Charged and polar loops pose a chemical problem for a binder: every group it covers gives up contact with water and needs a suitable partner in return. This site on a TRAM domain-containing protein from Natrialbaceae consists largely of such loops, with acids and bases close together and a little hydrophobic surface on neighbouring strands.

Target sequence: MTELTIPRDAGTEEASALVKEHVAVGDKVEIREADRTGGDDVAMTGEVTGIEPGYLELDGQSPKNGSPRYDEIRTVTRVDAETGGH

Starting antibody Fv: VH: QVQLVQSGAEVRKPGASVTVSCKTSGYNSDKHAIVWVRQAPGQGLEWMGVISPSGTLTYFAQKFKGRVTLTRDTSTSTVFMELSSLRSDDTAIYYCARMPNEPDDYANEDLGPFWGQGTLVTVSS VL: DIVMTQSPLSLPVTPGEAASISCRSSQSLLDKKGYNQLDWYLQKPGQSPQLLIYLASNRYTGVPHRFSGSGSGTEFTLKISRVEAEDVGVYYCMQDYFRYTFGQGTKVEIK

Modelled complex:
Amino acid sequence: MTELTIPRDAGTEEASALVKEHVAVGDKVEIREADRTGGDDVAMTGEVTGIEPGYLELDGQSPKNGSPRYDEIRTVTRVDAETGGH
Amino acid sequence: QVQLVQSGAEVRKPGASVTVSCKTSGYNSDKHAIVWVRQAPGQGLEWMGVISPSGTLTYFAQKFKGRVTLTRDTSTSTVFMELSSLRSDDTAIYYCARMPNEPDDYANEDLGPFWGQGTLVTVSS
Amino acid sequence: DIVMTQSPLSLPVTPGEAASISCRSSQSLLDKKGYNQLDWYLQKPGQSPQLLIYLASNRYTGVPHRFSGSGSGTEFTLKISRVEAEDVGVYYCMQDYFRYTFGQGTKVEIK
Repeated sequence: MTELTIPRDAGTEEASALVKEHVAVGDKVEIREADRTGGDDVAMTGEVTGIEPGYLELDGQSPKNGSPRYDEIRTVTRVDAETGGH
Repeated sequence: QVQLVQSGAEVRKPGASVTVSCKTSGYNSDKHAIVWVRQAPGQGLEWMGVISPSGTLTYFAQKFKGRVTLTRDTSTSTVFMELSSLRSDDTAIYYCARMPNEPDDYANEDLGPFWGQGTLVTVSS
Repeated sequence: DIVMTQSPLSLPVTPGEAASISCRSSQSLLDKKGYNQLDWYLQKPGQSPQLLIYLASNRYTGVPHRFSGSGSGTEFTLKISRVEAEDVGVYYCMQDYFRYTFGQGTKVEIK
């Protein structure tokens, strides 16, 4: 199972716990934000470099520079390493 | 010293696309995210999006999703911002910036923030 | 998105007077590590923005002591104790708690 879907009603603590069980530092992941109003989908990819109290660190970045906070995550998919992927 | 140097002014017609480049140099220039901000004439600053050091992590303001693309060429230390389906209200000065990543970064002058000089993009028929 | 609201939008001042600019966010900018993710920028005429205050209350390197920031959570204030002619420009608050959002700007000018 490579994809985690976070329940829509999950709070930050539940989302954090689910993510921490699903990924490890060094994993390459795709993150999607659930559409709350229809049609919108935010996808990002990166390497997990830290599992912080409030956010999943991707590529060494803080939340302002792209790393998602746990309450913004709808799905986390572990992906195989790929060349040229964005 | 860290520098961000942007490409020159552009003129486009509505419906076209434009690409603005941002070349970074200086200490650890390839190790930081690049943020894009624009400013229409007489208007405030508006964040557009961000691209990670490797270029694999990008996120865009909702207003620009589907129209803006950020790419990064690490061999030339250059980030590219492409804005498509241009409209007259896309006329603005476009800035790239290198922002501090962590709270402690602000105490180190080498870690920013650093801003490009701005690039005027004019969209007119 | 986090909405940032500045007040006032225009601030004519006499040199030597104090100035105060407020910034309100639509949600708290206080992170779990105790940092208020709020910066203040000045854009002088014809220039790129320059950082004045980071993390609500810290002066950036080289910024004169007449500039100070305060506030926490959703309400923040920039104060200039004695405005000088070189302080004219547009002041922006910016949140970086979740990506980036700027306030509308406050134009400070000599009257």

Residues are numbered sequentially along each chain, rather than by an antibody convention. All structures and binding outcomes here are computed estimates, and none has been measured.

## Step 1: Heavy-chain Asn101

Heavy-chain N101Q, in CDR-H3, is predicted to strengthen binding and is carried forward. Asparagine hydrogen-bonds to target Gly60, Ser62 and Asn65 and rests against Gln61; the longer glutamine keeps only the Asn65 bond. The benefit may lie in adjustments elsewhere, as heavy-chain Val50 meets target Lys64 and heavy-chain Tyr59 bonds to target Glu72.

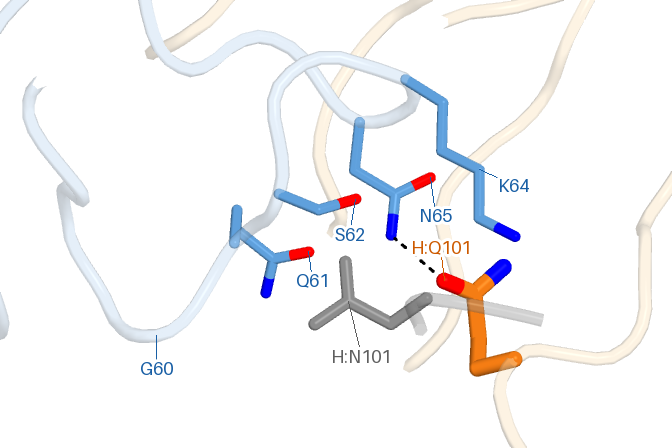
Heavy-chain N101Q beside target Gly60, Ser62 and Asn65, with the old side chain gray, the new one orange and target residues blue. Dashes in these pictures mark polar contacts in a single prediction; the text goes by what most predictions agree on, which may be fewer bonds.

## Step 2: Light-chain Lys32

Light-chain K32T, in CDR-L1, underperforms the best design so far in silico and is dropped. Lysine only grazes target Pro53, and threonine finds no lasting partner. The antibody shifts and heavy-chain Tyr59 loses target Glu72, an effect that so faint a contact does not explain.

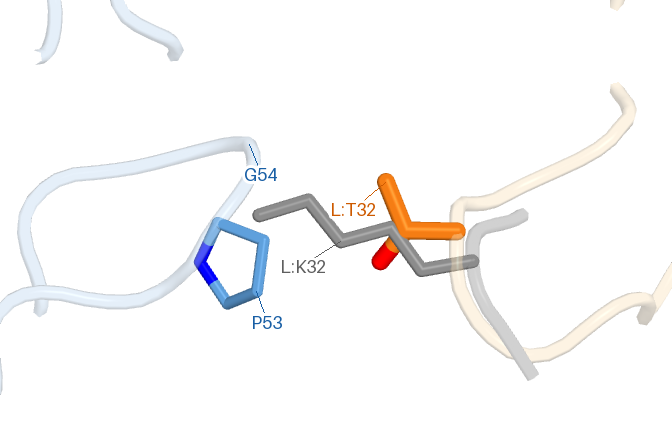
Light-chain K32T near target Pro53 and Gly54, with the old binder overlaid on the new pose.

## Step 3: Heavy-chain Val50

Heavy-chain V50L, in CDR-H2, is predicted to destabilize the complex severely, so valine stays. Valine lies against target Lys64 and Asn65, whereas leucine meets only Asn65. Its extra length probably displaces the antibody, which loses the hydrogen bonds between heavy-chain Thr56 and target Thr45.

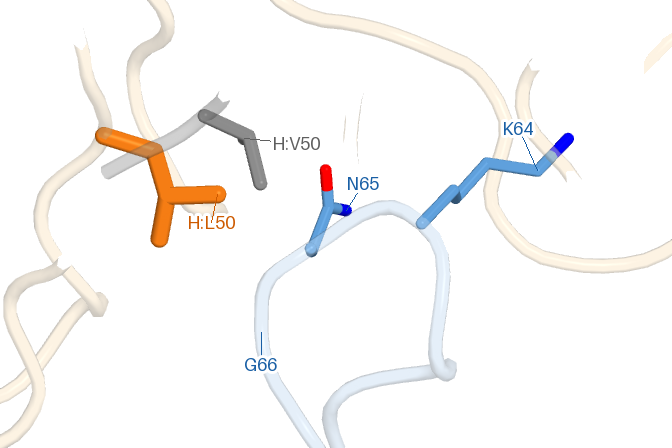
Heavy-chain V50L with target Lys64, Asn65 and Gly66.

## Step 4: Heavy-chain Ser52

Heavy-chain S52E, also in CDR-H2, is expected to reduce affinity sharply and is discarded. Serine lightly touches target Asn65; with glutamate, the antibody cannot be placed reliably. There may be too little room for a large, charged group.

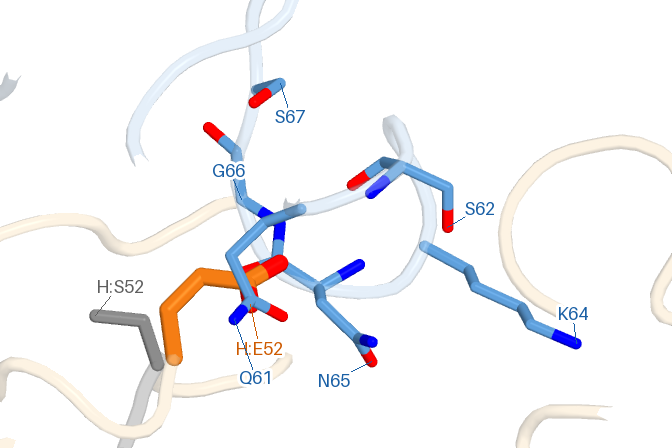
Heavy-chain S52E overlaid on the earlier pose, near target Gln61, Lys64 and Asn65.

## Step 5: Heavy-chain Leu57

The CDR-H2 swap heavy-chain L57V is predicted to weaken binding greatly, and leucine remains. Leucine nestles among target Met44, Leu58, Gln61 and Gly66, while valine merely skims the surface in a shifted pose. The shorter branch apparently cannot fill this partly hydrophobic patch.

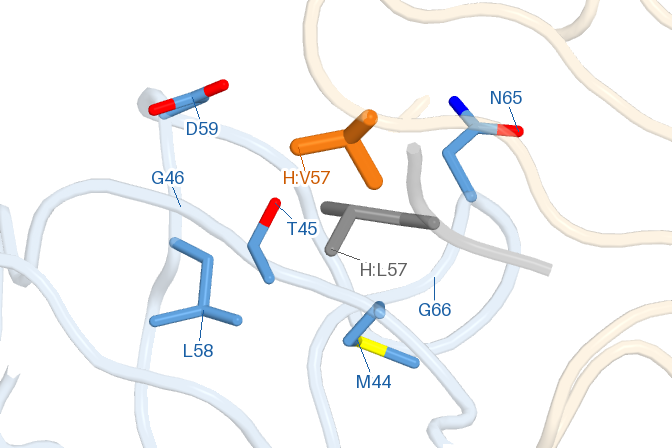
Heavy-chain L57V among target Met44, Leu58 and Gly66.

## Step 6: Light-chain Tyr100

Light-chain Y100F, in CDR-L3, underperforms badly in silico and is set aside. Both rings contact target Lys64, but without the hydroxyl the pose moves and heavy-chain Thr56 loses its bonds to target Thr45. The hydroxyl may help seat the antibody, although its immediate contacts do not show how.

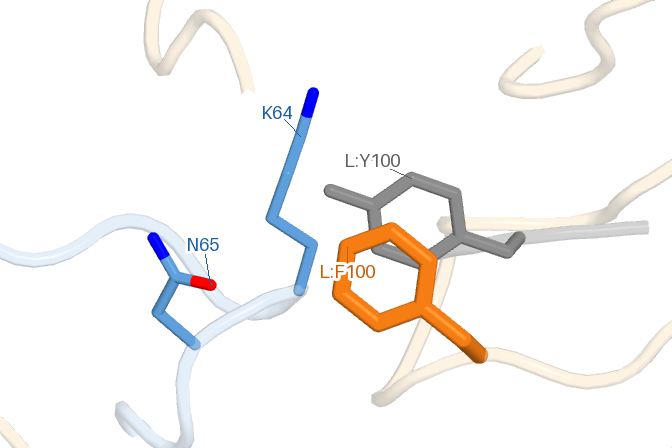
Light-chain Y100F beside target Lys64 and Asn65.

## Step 7: Heavy-chain Ser54

Heavy-chain S54K, in CDR-H2, is predicted to boost binding and joins N101Q in the best design so far. Serine hardly reaches target Asp59, whereas lysine lies against it and forms a salt bridge. A positive charge suits this acidic neighbour, though the bridge itself need not be the source of the gain.

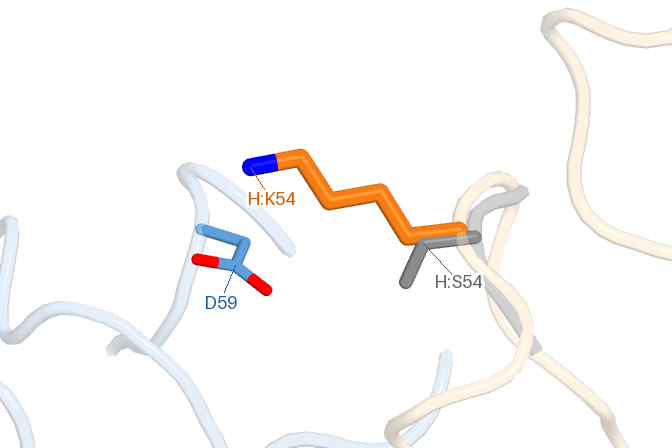
Heavy-chain S54K with target Asp59.

## Step 8: Heavy-chain Ser52

Heavy-chain S52G is predicted to diminish binding steeply, so serine stays. Its light contacts with target Gln61 and Asn65 disappear, and the antibody shifts. Lacking a side chain, glycine may leave a gap or make CDR-H2 too flexible.

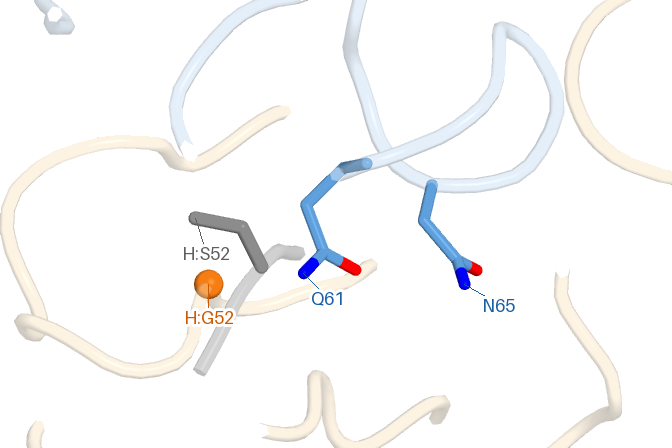
Heavy-chain S52G near target Gln61 and Asn65.

## Step 9: Heavy-chain Ala33

In CDR-H1, heavy-chain A33V is expected to reduce affinity greatly and is rejected. Either residue sits against target Asn65, but with valine, heavy-chain Val50, Pro53 and Lys54 lose their packing against target Lys64, Gln61 and Asp59, respectively. The added bulk probably disturbs the surrounding fit.

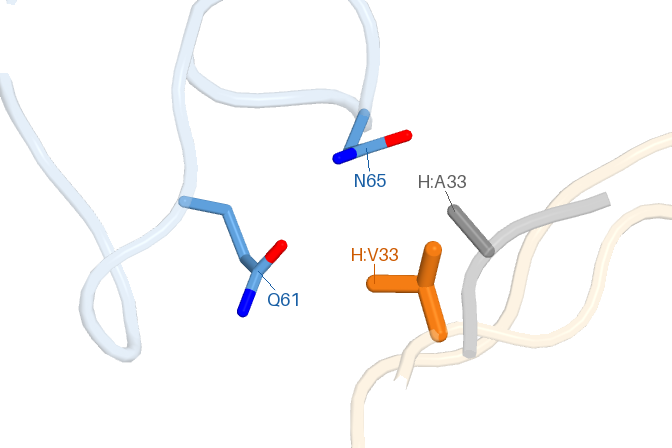
Heavy-chain A33V beside target Gln61 and Asn65.

## Step 10: Light-chain Phe98

Light-chain F98D, in CDR-L3, is predicted to stabilize the complex and is added to the best design so far. Phenylalanine leans on target Pro63 and Arg69; aspartate instead forms a salt bridge with Arg69. Pairing the arginine's charge appears more useful than covering it with a ring.

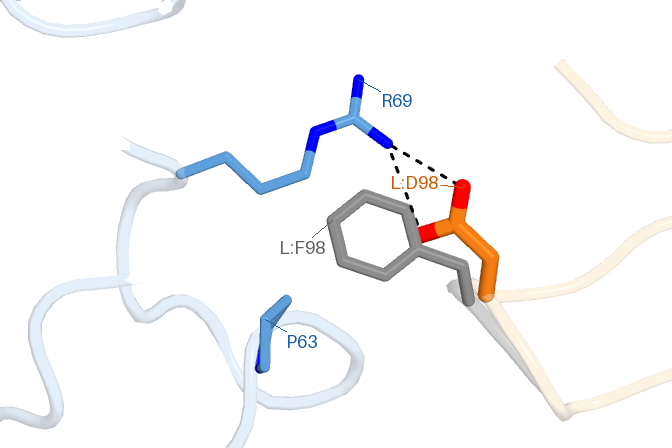
Light-chain F98D with target Pro63 and Arg69.

## Step 11: Heavy-chain Ser52

Heavy-chain S52E, now made alongside heavy-chain Lys54 and light-chain Asp98, again underperforms severely in silico and is dropped. Serine brushes target Gln61 and Asn65, while glutamate yields no trustworthy arrangement. The intervening swaps apparently do nothing to accommodate it.

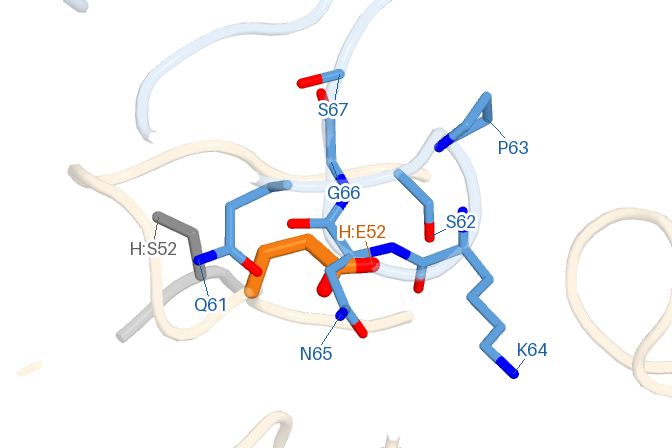
Heavy-chain S52E overlaid on the earlier pose, beside target Gln61 through Ser67.

## Step 12: Heavy-chain Gln101

Heavy-chain Q101D leaves predicted binding about the same, so glutamine is retained. Aspartate preserves the hydrogen bond to target Asn65 and adds a backbone bond to target Lys64. Since aspartate is as short as the original asparagine, length alone is unlikely to explain glutamine's earlier advantage.

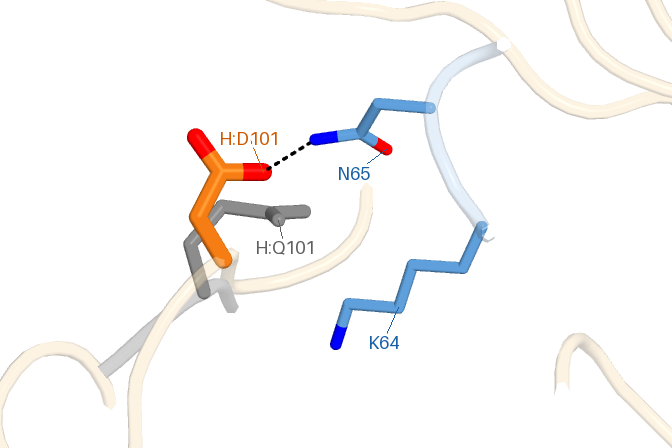
Heavy-chain Q101D with target Lys64 and Asn65.

## Step 13: Light-chain Asp96

Light-chain D96Q, in CDR-L3, makes little difference to expected affinity and is not adopted. A salt bridge to target Lys64 becomes a hydrogen bond, suggesting that a neutral polar partner serves this lysine adequately.

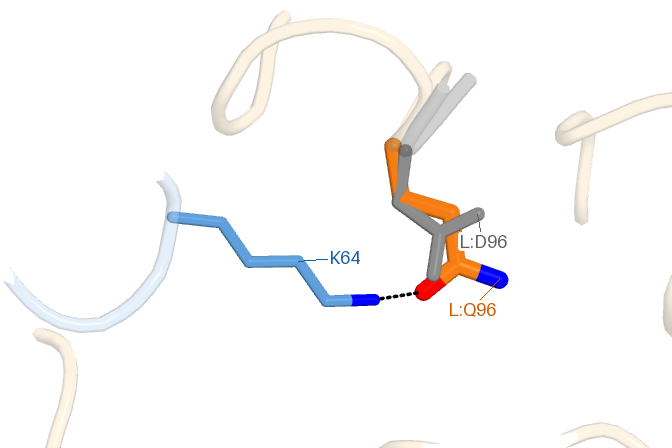
Light-chain D96Q beside target Lys64.

## Step 14: Heavy-chain Ser52

Heavy-chain S52T is predicted to weaken binding drastically and is discarded. Threonine presses against target Gln61, which serine only brushes, and the shifted antibody loses the bonds from heavy-chain Thr56 to target Thr45. Even an extra methyl group seems too much here.

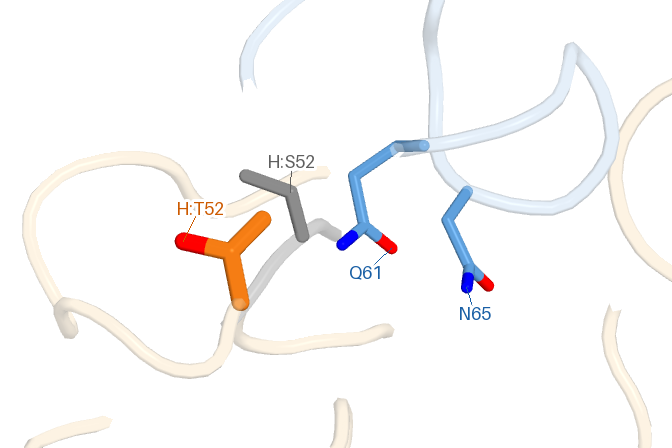
Heavy-chain S52T near target Gln61 and Asn65.

## Step 15: Light-chain Asp96

Light-chain D96S roughly matches the best design so far in silico, and aspartate stays. A backbone hydrogen bond to target Lys64 replaces the salt bridge, again implying that the negative charge is dispensable.

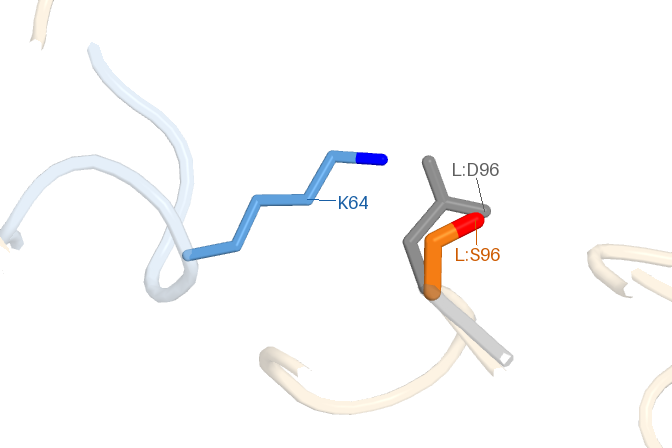
Light-chain D96S with target Lys64.

## Step 16: Heavy-chain Lys54

With heavy-chain K54N, predicted binding is essentially unchanged, and lysine is kept. Asparagine gives up the salt bridge and scarcely touches target Asp59. The bridge therefore seems optional, and the contacts leave unexplained why asparagine does as well as lysine when serine does not.

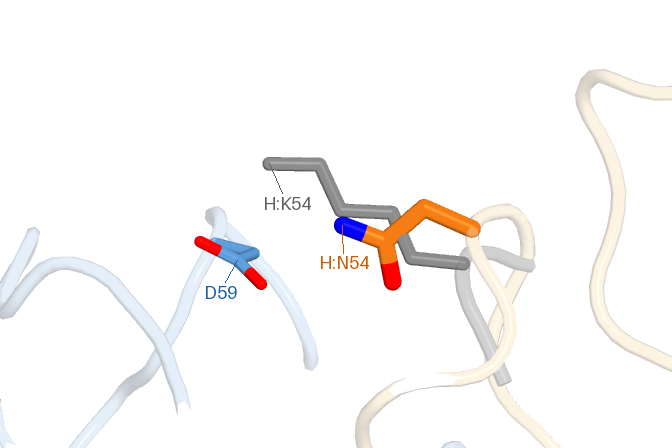
Heavy-chain K54N near target Asp59.

## Step 17: Light-chain Asp98

Light-chain D98E is expected to leave affinity about level, so aspartate remains. Glutamate keeps the salt bridge to target Arg69 and adds packing against it. Charge appears to matter more here than reach.

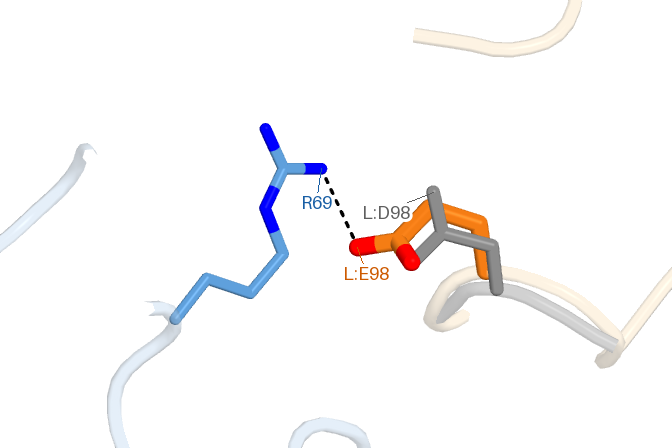
Light-chain D98E beside target Arg69.

## Step 18: Heavy-chain Lys54

Heavy-chain K54P is predicted to diminish binding and is rejected. Proline still touches target Asp59 but forms no salt bridge, and heavy-chain Pro53 loses its packing against target Gln61. Because asparagine manages without the bridge, the likelier cause is proline's constraint on the loop backbone.

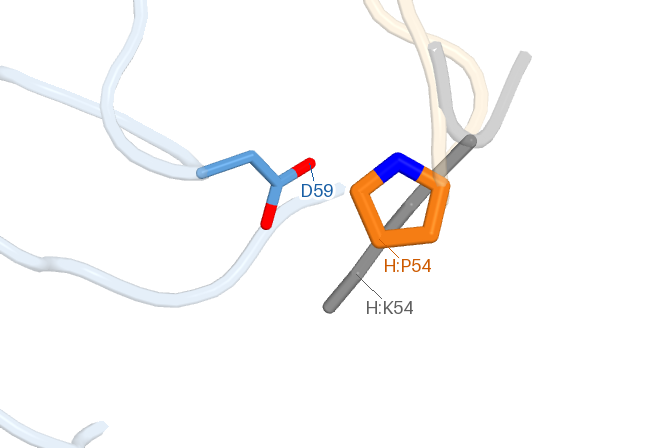
Heavy-chain K54P near target Asp59, with the old binder overlaid on the new pose.

## What the predictions favor

The best design overall combines heavy-chain S54K/N101Q with light-chain F98D. It far outperforms the starting antibody in silico, and its interface is modelled with confidence.

Final sequence: VH: QVQLVQSGAEVRKPGASVTVSCKTSGYNSDKHAIVWVRQAPGQGLEWMGVISPKGTLTYFAQKFKGRVTLTRDTSTSTVFMELSSLRSDDTAIYYCARMPQEPDDYANEDLGPFWGQGTLVTVSS VL: DIVMTQSPLSLPVTPGEAASISCRSSQSLLDKKGYNQLDWYLQKPGQSPQLLIYLASNRYTGVPHRFSGSGSGTEFTLKISRVEAEDVGVYYCMQDYDRYTFGQGTKVEIK

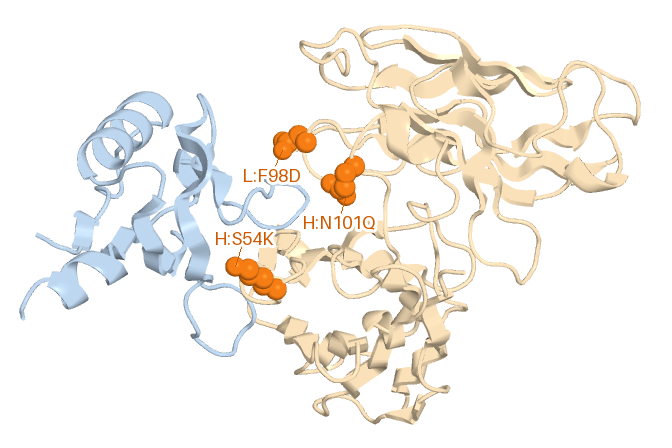
The final complex, with the target pale blue, the binder pale orange and side chains that differ from the start as orange spheres.

The predictions favor a close fit around the target loop bearing Gln61, Lys64 and Asn65, supplied by compact heavy-chain Ala33, Val50 and Ser52 and by light-chain Tyr100 with its hydroxyl. Heavy-chain Leu57 provides the hydrophobic reach to target Met44 and Leu58. Hydrogen bonds from heavy-chain Thr56 and Tyr59 to target Thr45 and Glu72 look worth preserving, as does the salt bridge from light-chain Arg99 to target Glu72, although no swap tests these directly.

Among the polar positions, the predictions favor an acid at light-chain 98 opposite target Arg69, glutamine or aspartate at heavy-chain 101 facing target Asn65, and lysine or asparagine at heavy-chain 54 near target Asp59. Light-chain 96 accepts aspartate, glutamine or serine beside target Lys64.

They argue against enlarging heavy-chain 33 or 50, replacing heavy-chain Ser52, shortening heavy-chain Leu57, or putting proline at heavy-chain 54, threonine at light-chain 32 or phenylalanine at light-chain 100. Above all, they favor keeping the exact size of the small side chains that cradle the target loop.